The target is a PDZ domain-containing protein from Deinococcus.

Target sequence: MNHRGQLRLLRRHQPGHQGLGTTGAWLEPLRDGRGVRCRMAHKGSPAEQAGLRGGDEIVAIDGADVRDTLFHELRLGAAPGVSSTYRVRRASRELDLTVTRVARPG

Starting binder: HKKIISDEDFFEHLDDVLEVLENYKSFESLKKGLKKLLKELKKIIPSSEDNEEPLNFVKEMIKDILNGKEPDKKKIAKLKFGINSYIDYRYGNQ

Predicted starting complex, target first:
Amino acid sequence: MNHRGQLRLLRRHQPGHQGLGTTGAWLEPLRDGRGVRCRMAHKGSPAEQAGLRGGDEIVAIDGADVRDTLFHELRLGAAPGVSSTYRVRRASRELDLTVTRVARPG
Amino acid sequence: HKKIISDEDFFEHLDDVLEVLENYKSFESLKKGLKKLLKELKKIIPSSEDNEEPLNFVKEMIKDILNGKEPDKKKIAKLKFGINSYIDYRYGNQ
């Protein structure tokens, strides 16, 4: 049972598969259409190094408003070394944070 | 009568949701697949606390999609995005 799902998951997330990099953050879309929230970022991850924190509300990725853009166009994955700029709302201020993806660990 | 499941089993359930969202042929087949998966997801307790919030996110987004009268491409894309982001979080940067 588990090995079938694990085989697909391993293929999708293996290091080097499709050349995908990672930011190390979990970005949870808010259900009511208000945007995307960074729930967590691993210590030492590209997201944390760029200054992204748990609780940050992401309002734009590379200039695309996350409420207006189809989410398949807001690509989670890109090659290692490719950067994305996240515009985040934190408390009463907005920040632009640039996150550079790294290779997924093996 | 809930079942405690491992991380590996939890991620298999997430992958099953993704498969339905990626491969449905009609709104009726989407609803049928998601209803079946929602029923299964309600019966599990993840052994890891890290999986509690993503499990709730997935169940609530499935409910939101099922409450619609037509396919909501934005909600479907959001659910896929959140699942893929969580998988990346757990398997990325380790």

Every structure and every effect on binding described here is a computed prediction, not a measurement.

## Variant 1: P54N/P71A/G82A

In the starting binder, Pro54 (helix 3) rests against target Trp26, Gly82 (helix 4) makes a backbone hydrogen bond to the same tryptophan, and loop residue Pro71 has no lasting target contact.

The variant outperforms the start in silico and becomes the current lead. Asn54 only grazes Trp26, Ala71 stays off the interface, and Ala82 meets target Pro29. In helix 1, binder Asp15 and Glu19 gain salt bridges to target Arg12. Replacing proline and glycine may steady the helices, but no single swap can be credited.

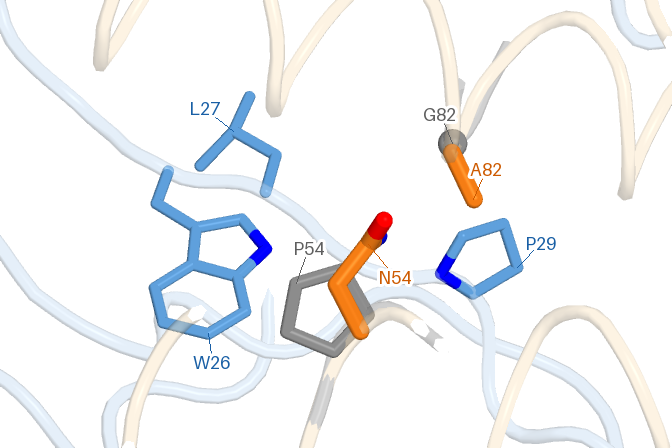
G82A and P54N near target Trp26, Leu27 and Pro29, with old side chains gray, new ones orange and target residues blue. Only one of the repeated predictions is pictured each time, with dashes for its possible hydrogen bonds; the text counts only contacts that most of the models share.

## Variant 2: K78E

Binder Lys78, in helix 4, lies against target Pro29 and Phe71 and hydrogen-bonds to the backbone of Leu30 and Gly33.

The swap is predicted to be very harmful, leaving no reliable placement for the binder. Glutamate cannot donate those hydrogen bonds, and its shorter chain probably brings a charge too near a nonpolar patch.

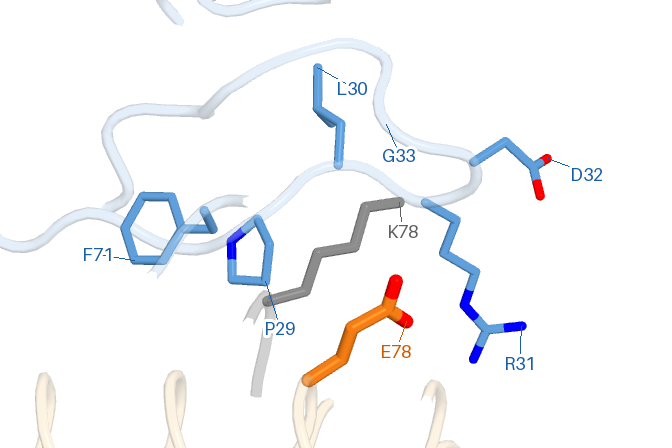
K78E with target Pro29, Leu30, Gly33 and Phe71.

## Variant 3: E60Q

Binder Glu60, in helix 3, contacts target Arg31.

The modelled interaction gets much weaker. Gln60 keeps no consistent contact, and the binder sits differently. Since the two side chains are similar in size, the lost attraction to the arginine is the likely cause.

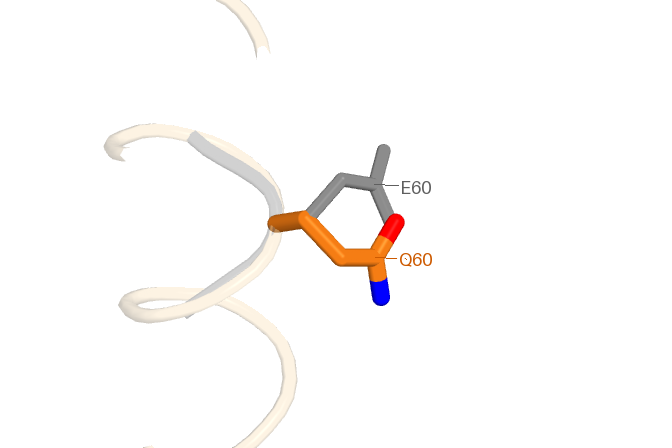
E60Q, with the old binder overlaid on the new pose and no target residue near enough to draw.

## Variant 4: F81V/Y86F

Both positions are in helix 4. Binder Phe81 sits among target Leu27, Pro29, Val36, Phe71 and Leu76, while Tyr86 leans on target Trp26.

This variant scores far below the current lead, and its binding geometry is uncertain. Valine is probably too small to fill that hydrophobic pocket, although the loss of the Tyr86 hydroxyl could also contribute.

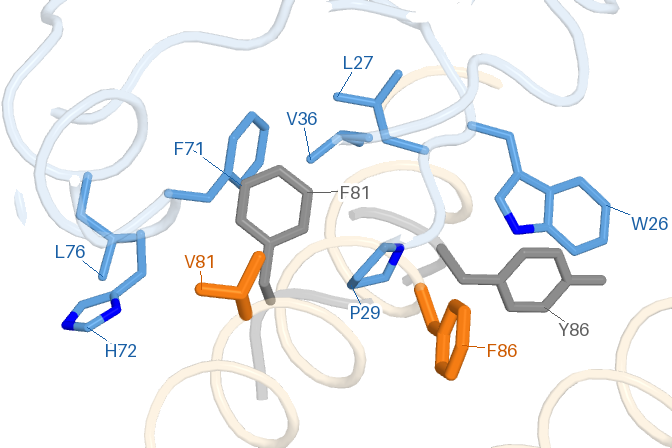
F81V and Y86F with target Trp26, Leu27, Pro29, Val36, Phe71 and Leu76.

## Variant 5: D50I/A77E/S85A

Binder Asp50 (helix 3) touches target Trp26. In helix 4, Ala77 brushes target Phe71 and His72, and Ser85 contacts target Leu27 and hydrogen-bonds to its backbone.

Together the swaps are expected to hurt badly, and no dependable complex emerges. Alanine lacks the hydroxyl that bonds to the target's strand, and Glu77 would put a charge beside Phe71. Either could matter, as could Ile50.

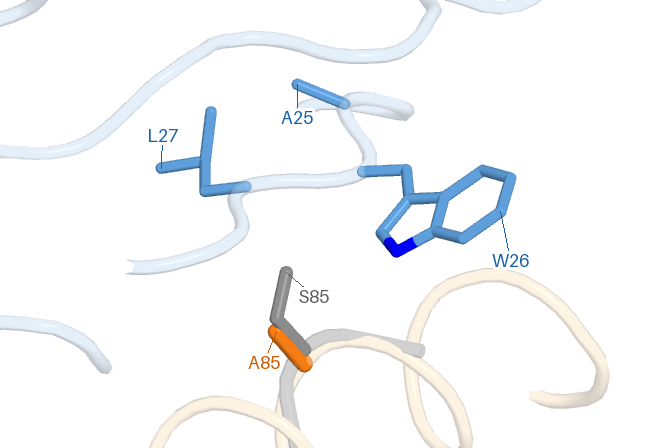
S85A near target Ala25, Trp26 and Leu27, with the variant overlaid on the earlier pose.

## Variant 6: D50I/F81L/Y86F

Binder Asp50 and Tyr86 both touch target Trp26, and Phe81 occupies the pocket around target Leu27, Pro29 and Phe71.

The variant underperforms severely in silico, with no trustworthy docking arrangement. Leucine is hydrophobic but may not replace a flat ring. Y86F is shared with variant 4 and D50I with variant 5, so the cause remains ambiguous.

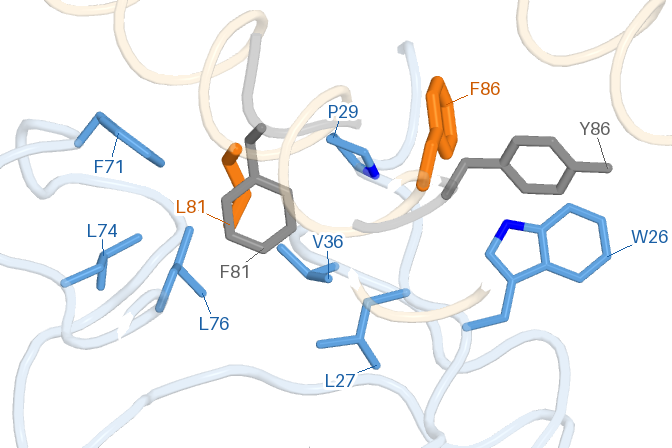
F81L and Y86F with target Trp26, Leu27, Pro29, Phe71 and Leu76.

## Variant 7: N54I/Y86V/G92Y

Binder Asn54 lightly touches target Trp26, and Tyr86 rests against it. Gly92, in the loop after helix 4, just reaches target Pro105.

The combination is predicted to be strongly harmful. Ile54 and Val86 both contact Trp26, and Tyr92 spreads over target Thr22, Gly24, His42, Ser45, Pro46 and Pro105. Binder Asp88 trades its hydrogen bond to target Thr22 for one to His13, while binder Lys78 and Tyr89 lose theirs to target Leu30 and His42. The contacts do not single out a cause, though valine may cover Trp26 less well than a ring.

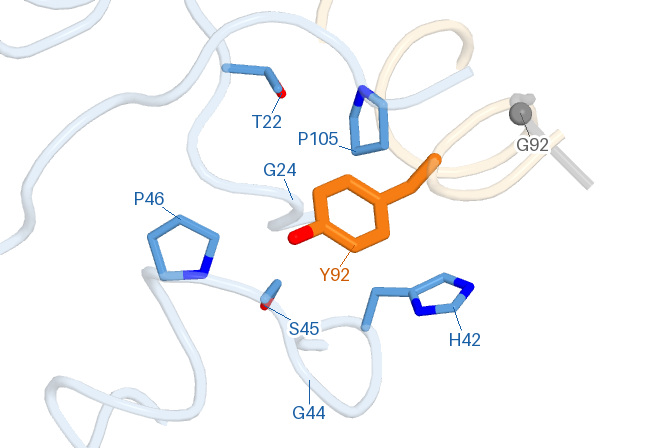
G92Y near target Thr22, His42, Pro46 and Pro105, with the old binder overlaid on the new pose.

## Variant 8: Y89R

Binder Tyr89, late in helix 4, covers target Ala25, Trp26, Met40 and His42, and its backbone hydrogen-bonds to His42.

Arginine here scores far below the current lead, and the binder can no longer be placed with confidence. A flexible, charged side chain seems a poor substitute for a ring on this largely nonpolar surface.

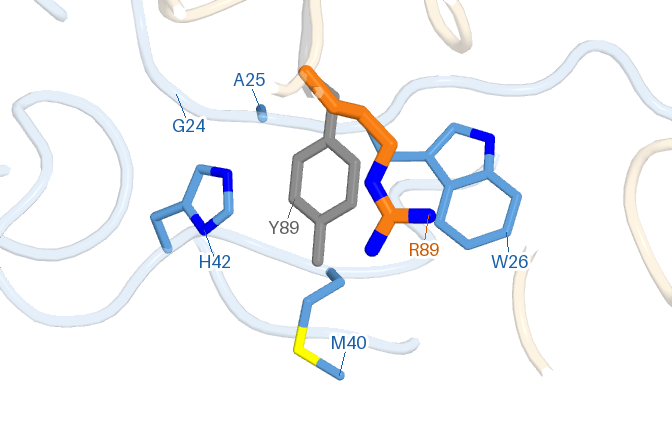
Y89R near target Ala25, Trp26, Met40 and His42, with the variant overlaid on the earlier pose.

## Variant 9: E22W

Binder Glu22, in helix 1, forms a salt bridge with target Arg12.

The modelled interaction gets weaker. Trp22 contacts target His13 instead, and the binder moves, losing the salt bridge from its Asp16 to target Arg8 and the contact from its Met61 to target Arg31. Accommodating the bulky ring may disturb contacts well beyond this position.

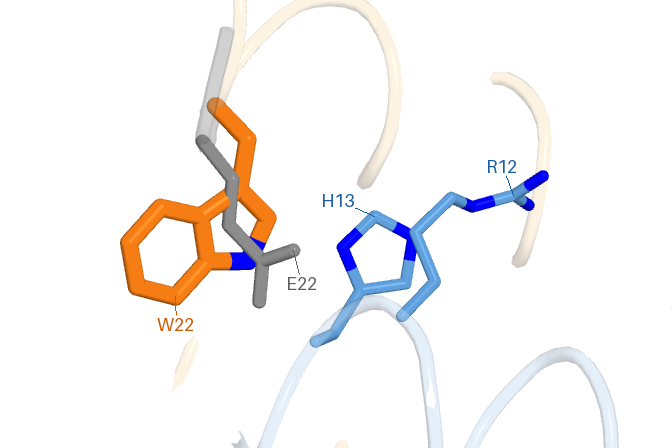
E22W with target Arg12 and His13.

## Variant 10: F57N

Binder Phe57, in helix 3, lies across target Glu28, Pro29 and Arg31.

This swap is expected to hurt. Asn57 hydrogen-bonds to Glu28 but reaches neither of the other two, and binder Lys78 loses its bond to target Leu30. A new polar contact apparently does not make up for the surface the ring covered.

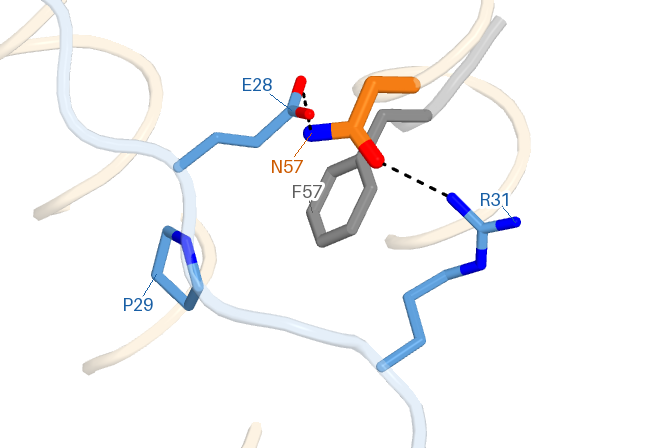
F57N with target Glu28, Pro29 and Arg31.

## Variant 11: Y91L/G92Y

Binder Tyr91, at the end of helix 4, makes only glancing contact with target Leu9, as Gly92 does with target Pro105.

The pair is predicted to be helpful and is carried forward in the current lead. Leu91 meets target Arg104, and Tyr92 covers target Thr22, Gly24, His42, Ser45, Pro46 and Pro105. The added surface plausibly outweighs the hydrogen bonds lost by binder Lys78, Asp88 and Tyr89, though neither swap is isolated. Variant 7 has the same Tyr92 contacts and loses the same bonds, which points to N54I or Y86V as its problem.

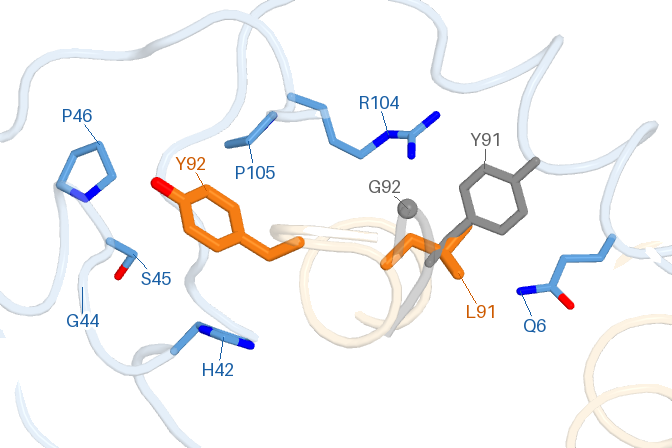
G92Y and Y91L near target His42, Pro46, Arg104 and Pro105, with the old binder overlaid on the new pose.

## Variant 12: Y89F

In the current lead, binder Tyr89 rests on target Trp26, Met40 and His42.

The swap is predicted to be harmless, but offers no gain and is not kept. Phe89 retains those contacts, adds target Ala25 and Ala41, and makes the backbone bond to His42. Taken with Y89R, this suggests that the ring matters and the hydroxyl is dispensable.

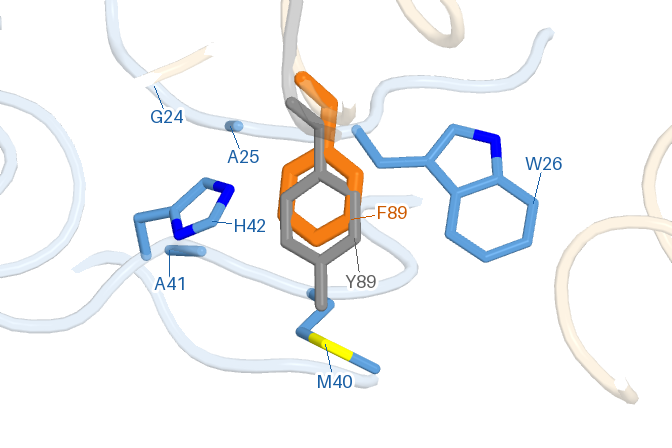
Y89F with target Ala25, Trp26, Met40, Ala41 and His42.

## Variant 13: E8L/L18I/F81Q

In helix 1, binder Glu8 skims target Met1 and Gln6, and Leu18 contacts target Arg12. Binder Phe81 nestles among target Leu27, Pro29, Phe71 and Leu76.

The variant falls far below the current lead in silico. Leu8 remains peripheral and Ile18 still meets Arg12, but Gln81 only brushes target His72 and Leu76. Binder Met61 and Asp64 also let go of target Arg31. The vacated hydrophobic pocket is the likeliest explanation, although three swaps come together.

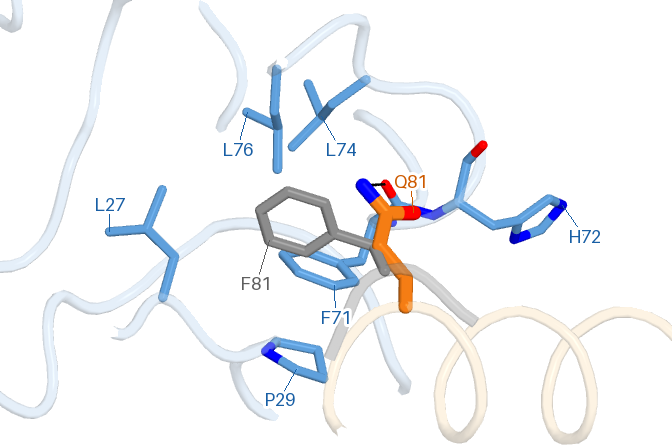
F81Q with target Leu27, Pro29, Phe71, His72 and Leu76.

## Variant 14: D88E/Y89F

Binder Asp88, in helix 4, sits at the fringe of target His13, Thr22 and Arg104. Its neighbor Tyr89 covers target Trp26, Met40 and His42.

The modelled interaction is essentially unchanged, so the current lead stays. Glu88 still only grazes Thr22 and Arg104, and Phe89 keeps the ring contacts. Both swaps preserve the basic chemistry, which probably explains the tolerance.

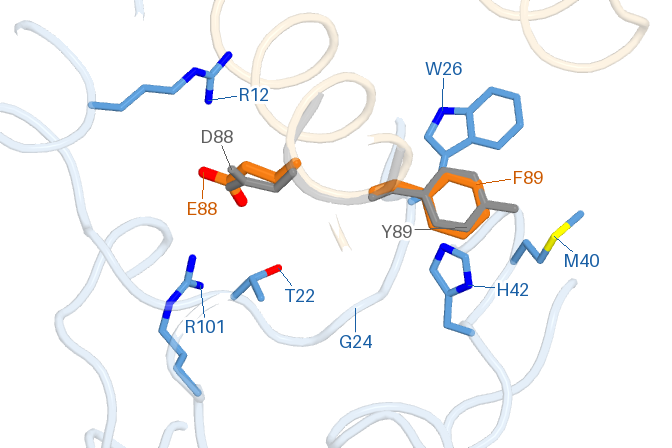
Y89F and D88E with target Thr22, Trp26, Met40 and His42.

## Variant 15: D15Q/E22R

In helix 1, binder Asp15 forms salt bridges with target Arg8 and Arg12, and Glu22 forms another with Arg12.

The variant scores about level with the current lead and is not adopted. The binder repositions, with Gln15 hydrogen-bonding to the backbone of target Leu10 and Arg22 to that of target His13. Binder Glu19 also loses its salt bridge to Arg12. The new contacts seem to offset the lost charge pairs, so this region may accept more than one arrangement.

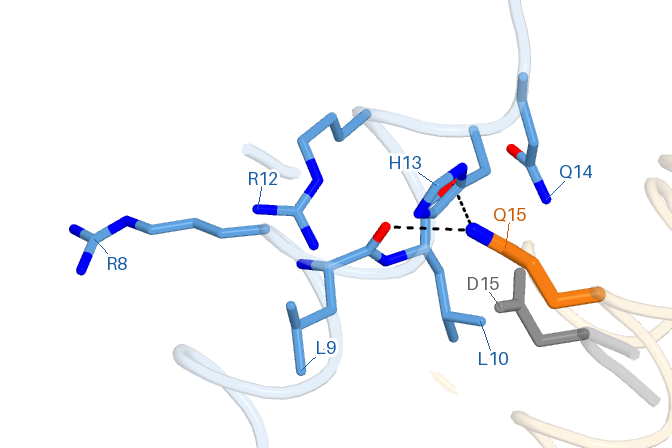
D15Q with target Arg8, Leu10, Arg12 and His13.

## Variant 16: F57M

Binder Phe57 spans target Glu28, Pro29 and Arg31.

Methionine underperforms in silico. It touches only Glu28, and binder Glu60, Met61 and Asp64 all lose contacts with Arg31. As asparagine also does worse here, hydrophobicity alone appears insufficient, and the ring may help hold the arginine beside helix 3.

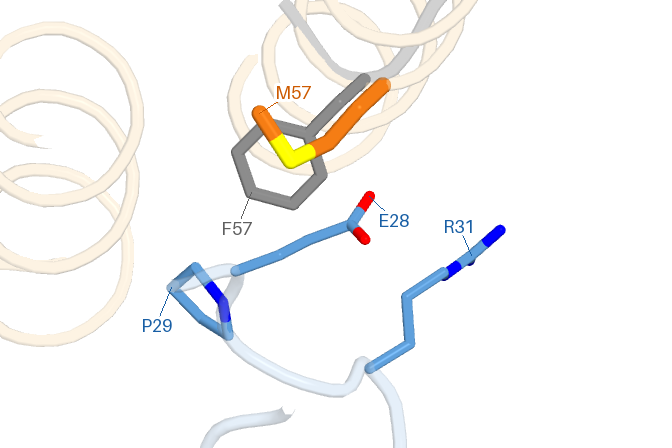
F57M with target Glu28, Pro29 and Arg31.

## Variant 17: A77S

Binder Ala77 is in faint contact with target Phe71.

Serine is expected to neither help nor hurt, and alanine is retained. Ser77 has no persistent target contact, and binder Met61 slips off target Arg31. A similarly small residue probably changes little at the rim of the interface.

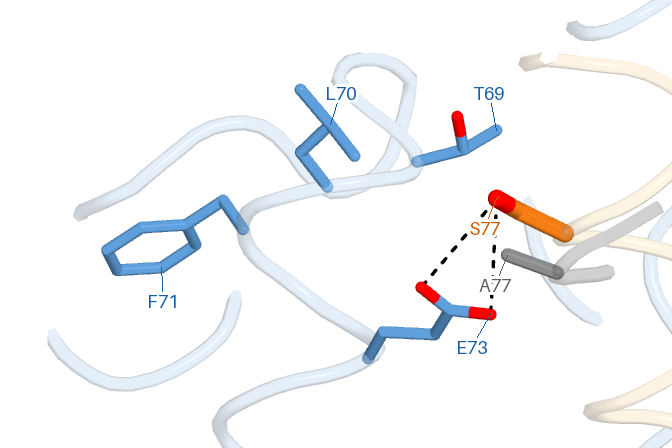
A77S with target Leu70, Phe71 and Glu73.

## Variant 18: K78M

In the current lead, binder Lys78 still lies against target Pro29 and Phe71 but lacks its earlier backbone hydrogen bonds.

The modelled interaction gets stronger, and Met78 joins the current lead. It keeps both contacts and adds target Arg31, while binder Ala77 gains target His72. Methionine likely preserves lysine's long nonpolar reach without putting a positive charge beside the arginine. With K78E, this suggests that the site prefers nonpolar length to charge.

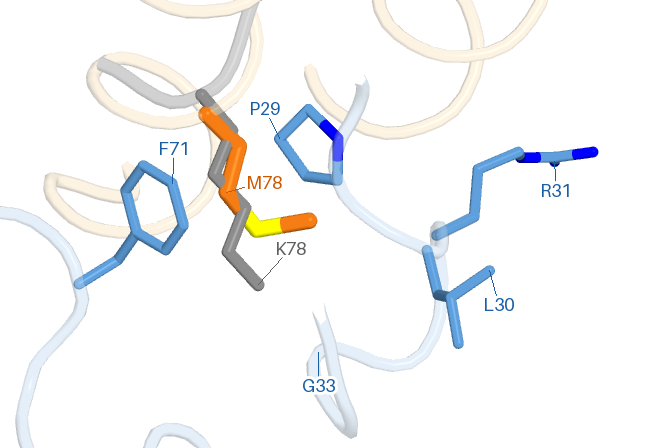
K78M with target Pro29, Arg31 and Phe71.

## Variant 19: A77V

Binder Ala77 now fits against target Phe71 and His72.

Valine is predicted to be harmful and is dropped. It contacts only Phe71. Binder Asp88 gains a salt bridge to target Arg104, but Asp16 and Glu19 lose theirs to target Arg8 and Arg12. A branched side chain may crowd a spot that accepts alanine or serine, though the local contacts do not explain those distant changes.

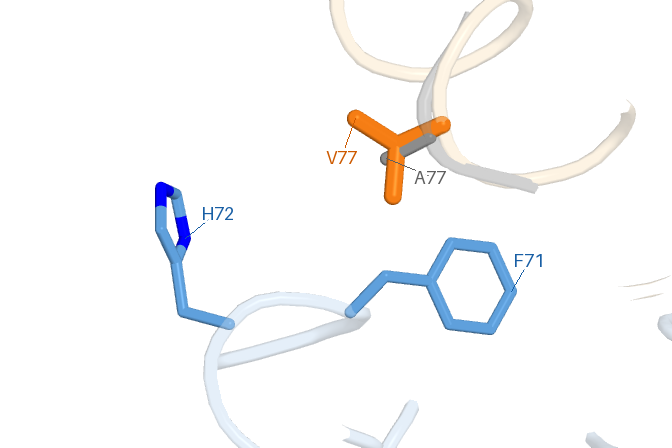
A77V with target Phe71 and His72.

## Final design

The best design is variant 18, which carries P54N/P71A/K78M/G82A/Y91L/G92Y. It scores far above the start in silico, and its interface is predicted with confidence.

Final binder: HKKIISDEDFFEHLDDVLEVLENYKSFESLKKGLKKLLKELKKIIPSSEDNEENLNFVKEMIKDILNGKEADKKKIAMLKFAINSYIDYRLYNQ

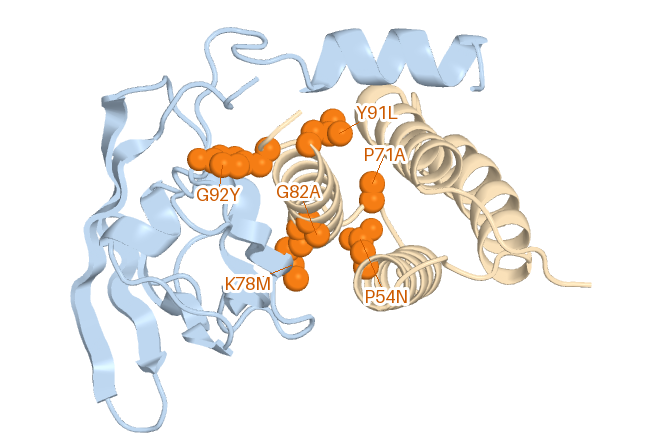
The whole final complex, with the target pale blue, the binder pale orange and side chains that differ from the start as orange spheres.

## What the predictions favor

The predictions favor a largely nonpolar face on binder helix 4. Position 78 suits a long, uncharged side chain against target Pro29, Arg31 and Phe71, and position 89 needs an aromatic ring over target Trp26, Met40 and His42. Position 77 is best kept small. Phe81 in the Leu27/Pro29/Phe71 pocket, Ser85 bonded to the target backbone and Tyr86 on Trp26 all look worth keeping, although they are only ever replaced alongside other swaps. Leu91 and Tyr92, as a pair, extend the interface to the target's His42, Arg104 and Pro105.

On binder helix 3, the models favor a ring at 57 and an acid at 60, both facing target Arg31. The acids of helix 1 pair with target Arg8 and Arg12, but that region appears more adaptable.

The predictions argue against glutamate at 78, arginine at 89, valine at 77, tryptophan at 22, and removing either the ring at 57 or the charge at 60.